Nanobody design against a ParB-like nuclease family protein

The target is a ParB-like nuclease family protein from Bacillaceae.

Target sequence: MKTLDDIILNRLRQSPPKDCSVVPGSTPVIAFGKFRSAKVATISLNPSYHEFDIVKGERRFHTLESLGITKYEEINETHKNLVLDYCERYFERPGIVYSDWFDRIADFLKKSTGYDYYDGTACHLDLSQWATLDVWGKLSSNQKKALISSSDLELLGEIIKNGQIHTLFLNGKTTSKEIFKYLNIKPQKILLRPTTKAEKTKYKVEGYVAQTDRILEMKIGRTINLIGWNTYLKYAGKDTIEILSQWVGQEIQIFKSQK

Starting nanobody, numbered sequentially along the chain: QVQLVESGGGLVQPGGRLRLSCAASGFTDNDILSQWYRQSPGTERELVAAIDSDGTDIDYGDSVKGRFTISRDNAKTTVYLEMNSLKPEDTATYYCSAVHKYILYWGRGTQVTVSS

Computed backbone of the complex, before any changes:
């Protein structure tokens, strides 16, 4: 029986798929934050290439170069511990965090649920642990298939199975639909606000809800809640944020009452 | 206390018609997004129809467009679903739903069975 740490080491030792725009020398991003103890996670498609920028002389995540090696097969237990230290302490270094992405979501999660990246009750995960130079939307279908490998999905499932996460949050219509598609989950759609003719720029607000006991073929051993929405929070107006935060809080309460 | 009570469900033959009603009480005003959802055993709950507070913004699920009509009577605080040309695939529990002041509410549901 492999431990989660054994699975992480084996995952780290795998080279990236060729011709998939993977950031050269990057290590797979196992998680953002305290994934072993977090109660909830946001989930997206893959890490931003900005996560491998150098910020004031510091790295957000280790590379082969920063580990002093040239091949993924050289990754050992010491290297794994260094990689995981940066992953787990990601939100303990606020000057390093990619705040353009995380701050708006953190504010929303705290308002709607009380969970927070910065206190370790929330973390962030991705379907693919590889950061790419091209944004996800510009990748071909074959590149996306290669980037979301069986190893990526196995690691995601093992993190959830061995952790405390009860809810996955999906930010935005495209991200939600792609994640549900890759996980073979059909969500319920909930209309929260219709498109209004009187205010020509107001778009409808929809929520997505699903529950699962597995990540594809891997049984988790408990029910996991999935909550997504059709609006990318970075661009959402105040009314949309209020609607979504009330609804997300309501859905969390419904799920927790089912114990 | 907010309450949504559905009525009008039952057994009907294919090609038949039914009218569902959802009586609402306990809301502080009529600024309500009113909706009908349905769910068959083993499937996800799906939107059937929605109507805004003044009746100008109406939405239908693709599978019911042209056959179902949602309407509202604000004086009675009641929302209706007129179901025509019913098919066996329309067999489901139908739920009234409302969004009021950012809160989503559900009724208990009423059964519609379309069978020979």
């Amino acid at each position: 029986m492999k431990t989660l740490d054994d699975i992480i080491l084996n995952r780290l030792r795998q080279s990236p798929p060729k011709d998939c725009s993977v950031v050269p020398g990057s290590t797979p991003v196992i998680a953002f934050g305290k994934f072993r103890s977090a109660k909830v996670a946001t989930i997206s498609l893959n890490p931003s290439y900005h996560e491998f920028d150098i910020v004031k002389g510091e790295r957000r995540f280790h590379t082969l170069e920063s580990l002093g090696i040239t091949k993924y097969e050289e990754i050992n237990e010491t290297h794994k511990n260094l990689v995981l230290d940066y992953c787990e302490r990601y939100f303990e270094r606020p000057g390093i965090v990619y705040s353009d992405w995380f701050d708006r979501i953190a504010d929303f999660l705290k308002k709607s649920t009380g969970y927070d990246y910065y206190d370790g009750t929330a973390c962030h995960l991705d379907l693919s642990q590889w950061a790419t130079l091209d944004v996800w939307g510009k990748l071909s279908s074959n590149q996306k298939k290669a980037l979301i490998s069986s190893s990526d999905l196995e690691l995601l499932g093992e993190i959830i199975k061995n952790g405390q996460i009860h809810t996955l949050f999906l930010n935005g219509k495209t991200t939600s639909k792609e994640i549900f598609k890759y996980l073979n989950i059909k969500p319920q759609k909930i209309l929260l606000r219709p498109t209004t003719k009187a205010e020509k720029t107001k778009y409808k607000v929809e929520g997505y809800v699903a529950q699962t006991d597995r990540i594809l073929e891997m049984k988790i051993g408990r029910t996991i809640n999935l909550i997504g929405w059709n609006t990318y929070l970075k661009y959402a107006g105040k009314d949309t944020i209020e609607i979504l935060s009330q609804w997300v809080g309501q859905e969390i309460q419904i799920f927790k009452s089912q114990k | 206390q907010v309450q949504l009570v559905e009525s009008g469900g039952g057994l009907v033959q294919p090609g038949g018609r039914l009218r569902l009603s959802c009586a609402a009480s306990g809301f502080t005003d009529n600024d309500i997004l009113s909706q009908w959802y349905r769910q068959s055993p083993g499937t996800e709950r799906e939107l059937v129809a929605a109507i805004d507070s003044d009746g100008t913004d109406i939405d239908y699920g693709d599978s019911v467009k042209g056959r179902f009509t949602i309407s509202r009577d604000n004086a009675k605080t009641t929302v209706y679903l007129e179901m025509n040309s019913l098919k066996p695939e329309d067999t489901a529990t139908y739920y009234c739903s409302a969004v009021h002041k950012y809160i989503l509410y559900w009724g208990r549901g009423t059964q519609v069975t379309v069978s020979s």

Every verdict on binding comes from a predicted interface score, and the structures too are computed rather than measured.

1. The first swap is I103S in the nanobody's CDR3, where isoleucine only grazes target Q246 and Q250. By the score, this variant is inferior to the starting design, which remains the parent sequence, the best so far and the base for the next swap. The serine variant has no reliably predicted binding position. Such faint contacts do not explain the loss, although isoleucine may help shape the loop.

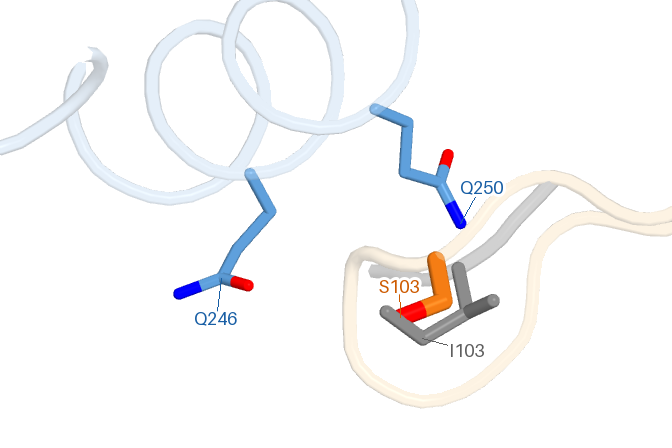
I103S beside target Q246 and Q250, with the old side chain in gray, the new one in orange and target residues in blue. The close-ups each come from a single predicted structure, whose polar contacts are dashed; the discussion ignores those that don't recur across predictions.

2. D59F/Y102Q changes two loops. D59 in CDR2 brushes target K204, while Y102 in CDR3 hydrogen-bonds to target D239 and lies against a helical patch formed by D239, E242, I243 and Q246. The pair is inferior by the score and is dropped. No dependable complex emerges. Glutamine can form hydrogen bonds but lacks a broad ring to cover the helix, a plausible cost that cannot be separated from the effect of D59F.

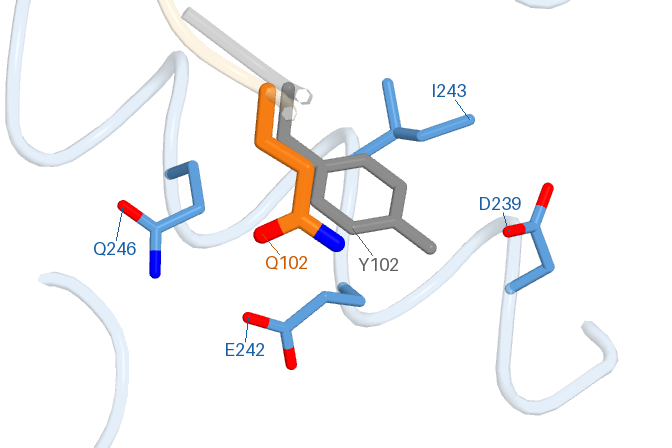
Y102Q laid onto the parent's pose, with target D239, E242, I243 and Q246.

3. Next comes L33V/Y102M. L33 in CDR1 rests against target L191 and P194, on a strand and the loop that follows it, and Y102 occupies the helical patch. The score rates the variant inferior, so the parent sequence stands. Its placement on the target is uncertain. Valine shortens the reach of position 33 and methionine replaces a rigid ring with a flexible chain, so either could loosen the fit.

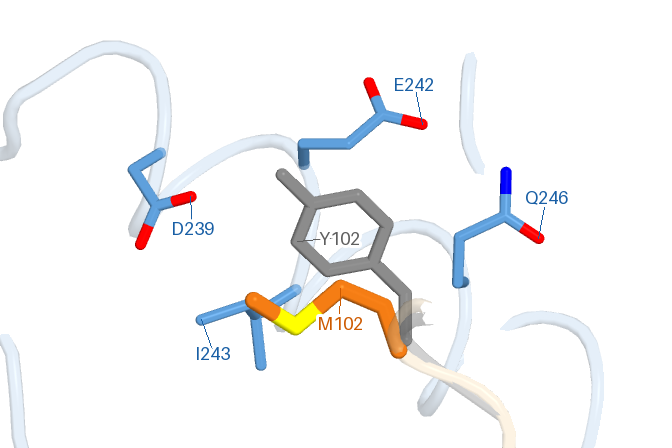
Y102M superimposed on the parent's pose, near target D239, E242, I243 and Q246.

4. Y102S changes only the tyrosine that bonds to target D239 and covers the helical patch. This variant is inferior by the score and is set aside. The prediction settles on no trustworthy arrangement. Serine keeps a hydroxyl but loses the ring and its reach, which suggests that a small polar group cannot replace tyrosine's packing surface.

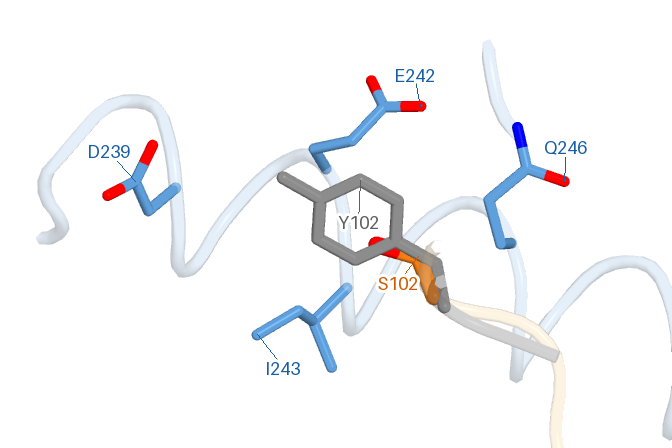
Y102S with target D239, E242, I243 and Q246.

5. In CDR2, A50Y replaces an alanine that makes only glancing contact with target L191. The variant is far superior by the score and becomes the parent sequence. Y50 lies against target L191 and P194, while nanobody L47 gains contact with L191 and nanobody L33 loses it. The large ring probably fills space that a methyl group leaves open, burying the nonpolar surfaces of leucine and proline.

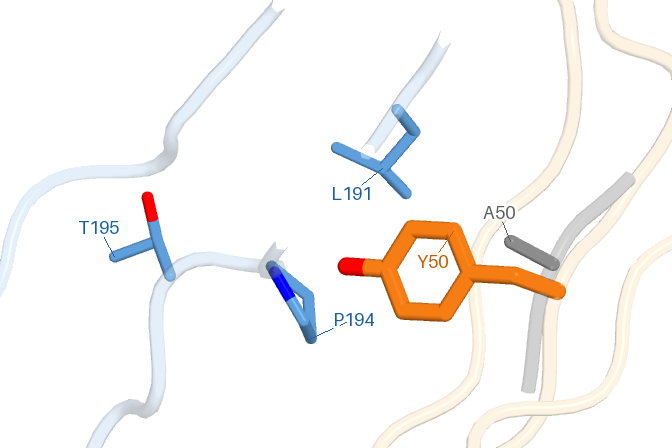
A50Y beside target L191, P194 and T195.

6. D29N/Y102F pairs a swap at CDR1 residue D29, which has no persistent target contact, with removal of the Y102 hydroxyl. In this parent, Y102 bonds to target D239 and touches E242, I243 and Q246. By the score the pair is superior, and both swaps carry forward. N29 still makes no lasting contact, and F102 sits against D239, E242 and I243. The hydrogen bond therefore looks dispensable when the ring remains, though neither swap is tested alone and the gain cannot be assigned to one.

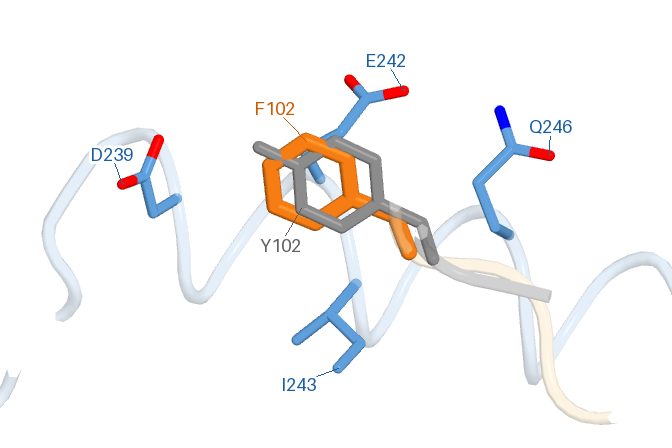
Y102F among target D239, E242, I243 and Q246.

7. L104R alters a CDR3 leucine that nestles against target I190, L192 and W247 while its backbone hydrogen-bonds to Q250. The result is far inferior by the score, and leucine stays. The variant cannot be placed with confidence. Arginine likely fits poorly because it brings a long, charged side chain into nonpolar surroundings that offer little to compensate for shedding water.

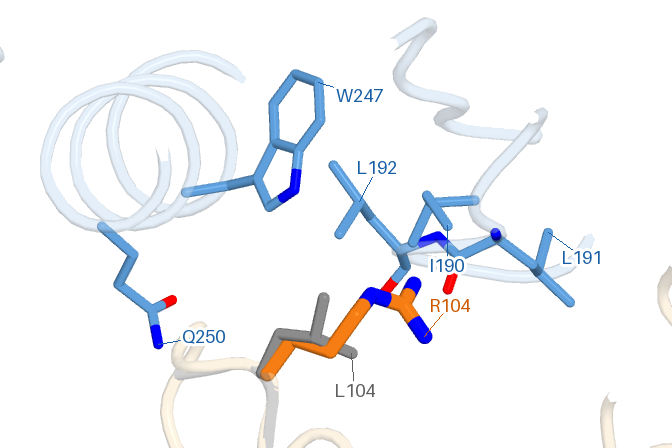
L104R laid onto the parent's pose, with target I190, L191, L192, W247 and Q250.

8. F102V/I103Y changes neighbors in CDR3. F102 contacts target D239, E242 and I243, and I103 now leans on Q246. The score marks this variant as far inferior, and neither swap is kept. V102 touches E242, I243 and Q246 but not D239, while Y103 retains the Q246 contact. A small branched side chain may cover the helix less well than a ring, but the added bulk at 103 could also contribute.

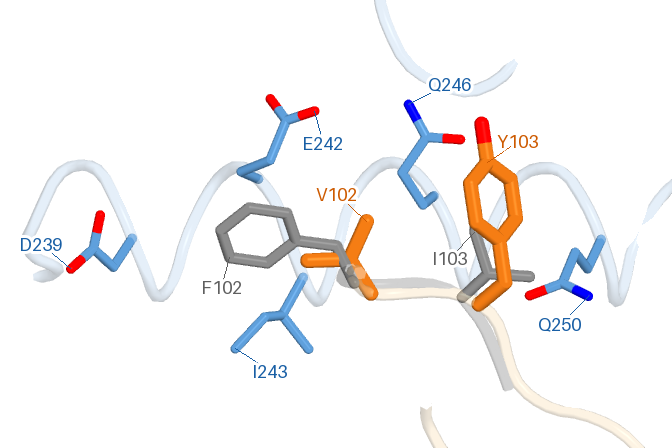
F102V/I103Y with target D239, E242, I243, Q246 and Q250.

9. L104S puts serine in place of the leucine that meets target I190, L192 and W247. Far inferior by the score, it leaves the parent sequence unchanged. No convincing binding geometry is predicted. Serine and arginine could both, in principle, keep the backbone hydrogen bond to Q250, so their shared outcome points to leucine's hydrophobic side chain as the important feature.

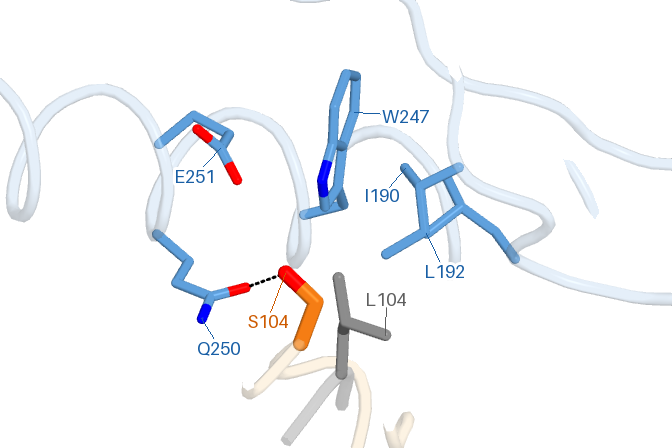
L104S near target I190, L192, W247, Q250 and E251.

10. D57Y/V99Y introduces tyrosines into CDR2 and CDR3. D57 skims the target loop at P194, T195 and T196, and V99 rests on target L192. This combination is inferior by a wide margin in the score and is discarded. The modelled complex is too uncertain to give new contacts. A ring at 99 may crowd the target strand, although the paired swaps leave the cause open.

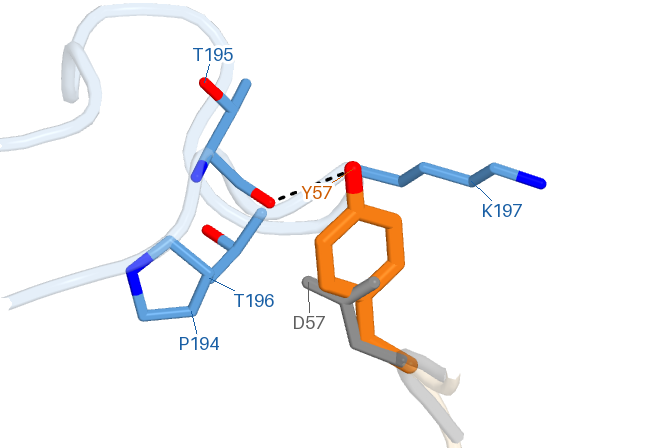
D57Y beside target P194, T195, T196 and K197.

11. L33F changes the CDR1 leucine, which touches target L191 and P194 in the current parent. The variant is superior by the score, so F33 joins the parent sequence. Phenylalanine keeps those contacts and also reaches L192. Its broader face probably covers more of this nonpolar stretch, which nanobody Y50 also contacts.

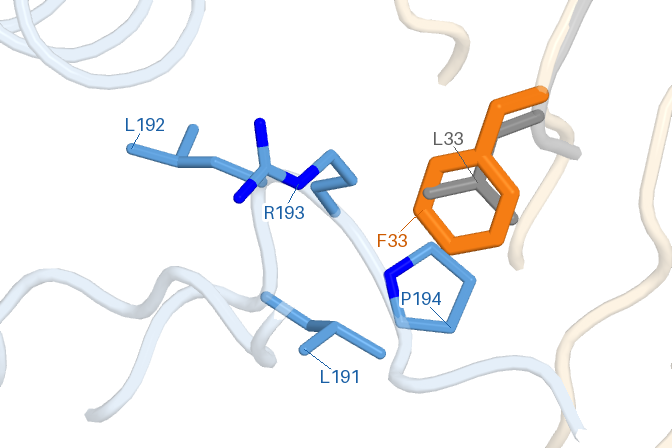
L33F with target L191, L192, R193 and P194.

12. V99F is a single swap of the CDR3 valine lying against target L192. By the score it is far inferior, and valine is retained. The nanobody no longer has a well-defined predicted position. Since phenylalanine is also hydrophobic, size or shape is the likely problem. A tight space at 99 would also fit the result for the variant containing V99Y.

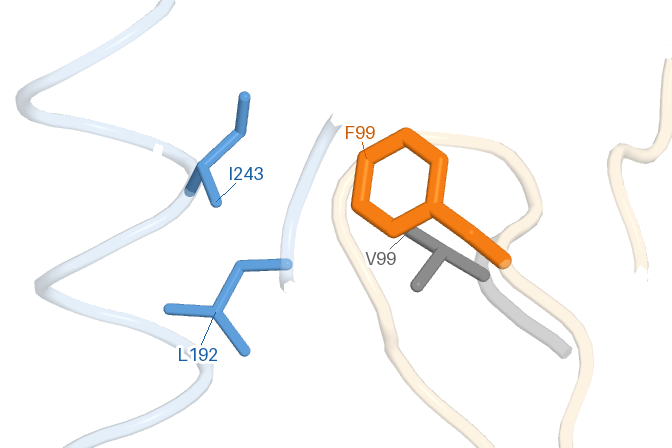
V99F near target L192 and I243.

13. F102I exchanges the ring that meets target D239, E242 and I243 for a branched aliphatic side chain. The score finds it far inferior, so F102 remains. I102 touches E242, I243 and Q246 but loses D239. Elsewhere, nanobody F33 and L104 lose their packing with target L192, as does nanobody Q35 with target L191. Hydrophobicity alone seems insufficient at 102, where a flat ring may help seat the whole interface.

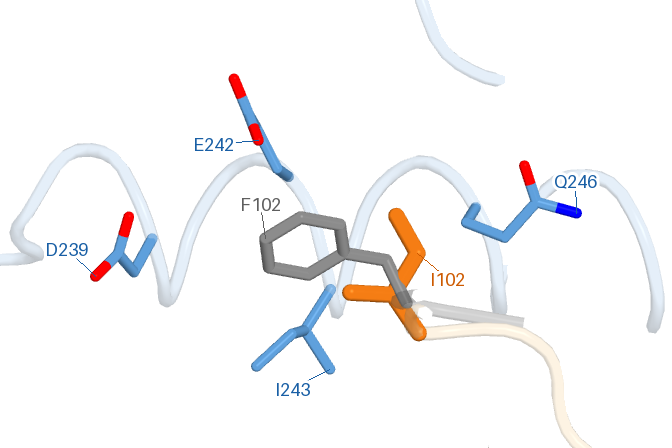
F102I with target D239, E242, I243 and Q246.

14. D57N turns a CDR2 carboxylate into a neutral amide. In this parent, D57 lies just within reach of target T196 and K197. The variant proves superior by the score and becomes the parent sequence. N57 forms a hydrogen bond to the backbone of target T195. The gain could come from that bond or from removing a charge that is costly to bury even partly.

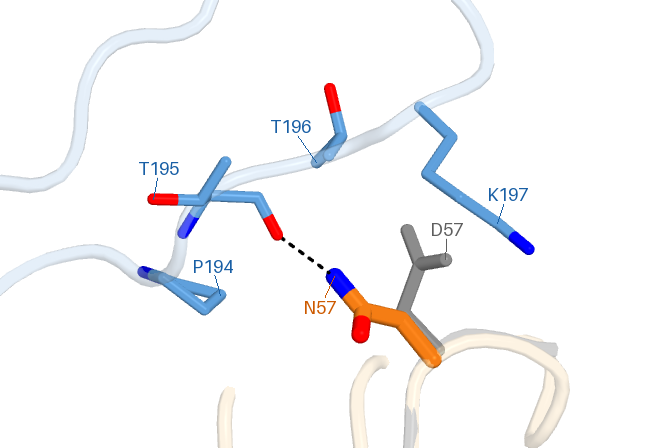
D57N beside target P194, T195, T196 and K197.

15. N57L replaces the asparagine bonded to the target's T195 backbone with a nonpolar residue of similar size. The variant is about level by the score, and the parent sequence keeps N57. Leucine gives up the hydrogen bond and lies against target T196 and K197. Packing may make up for the lost bond, or both residues may benefit mainly from lacking aspartate's charge.

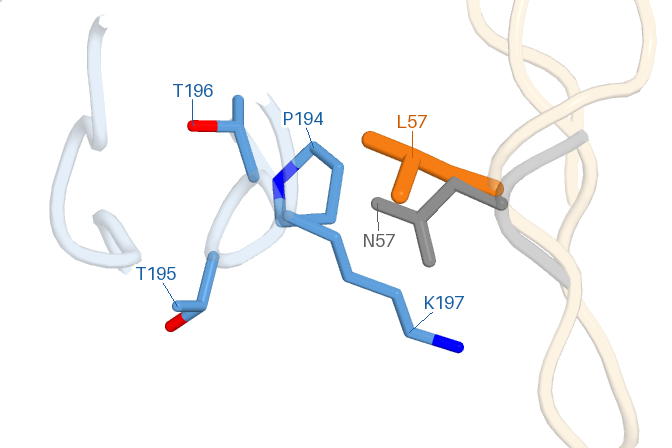
N57L beside target P194, T195, T196 and K197.

The best design overall is variant 14, which carries D29N/L33F/A50Y/D57N/Y102F. It is far superior to the starting nanobody by the score, and its interface is predicted with confidence.

Final nanobody: QVQLVESGGGLVQPGGRLRLSCAASGFTNNDIFSQWYRQSPGTERELVAYIDSDGTNIDYGDSVKGRFTISRDNAKTTVYLEMNSLKPEDTATYYCSAVHKFILYWGRGTQVTVSS

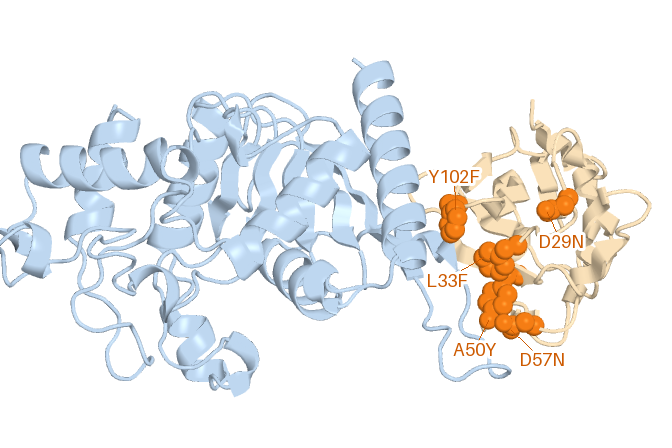
The whole final complex, with the target in pale blue, the nanobody in pale orange and the side chains that differ from the start as orange spheres.

Against this target, the predictions favor a binder that covers the largely nonpolar stretch from I190 to P194. Aromatic side chains at nanobody positions 33 and 50 suit target L191 and P194, while compact V99 and hydrophobic L104 meet target L192. Several nanobody residues that are never varied complete this surface. Q35 and Y37 hydrogen-bond to the target's L191 backbone, Y37 and W106 rest on its I190, and E44 lies against its K186 and Q188.

On the target helix, the predictions favor an aromatic ring at nanobody position 102, with no apparent need for a hydroxyl, and isoleucine at 103 against target Q246. Beside the target loop, position 57 does best with an uncharged residue of moderate size, either asparagine or leucine. The changes to avoid, because they are expected to weaken binding, are a bulky ring at 99, loss of the ring at 102, serine at 103, and a charged or small polar residue such as arginine or serine at 104.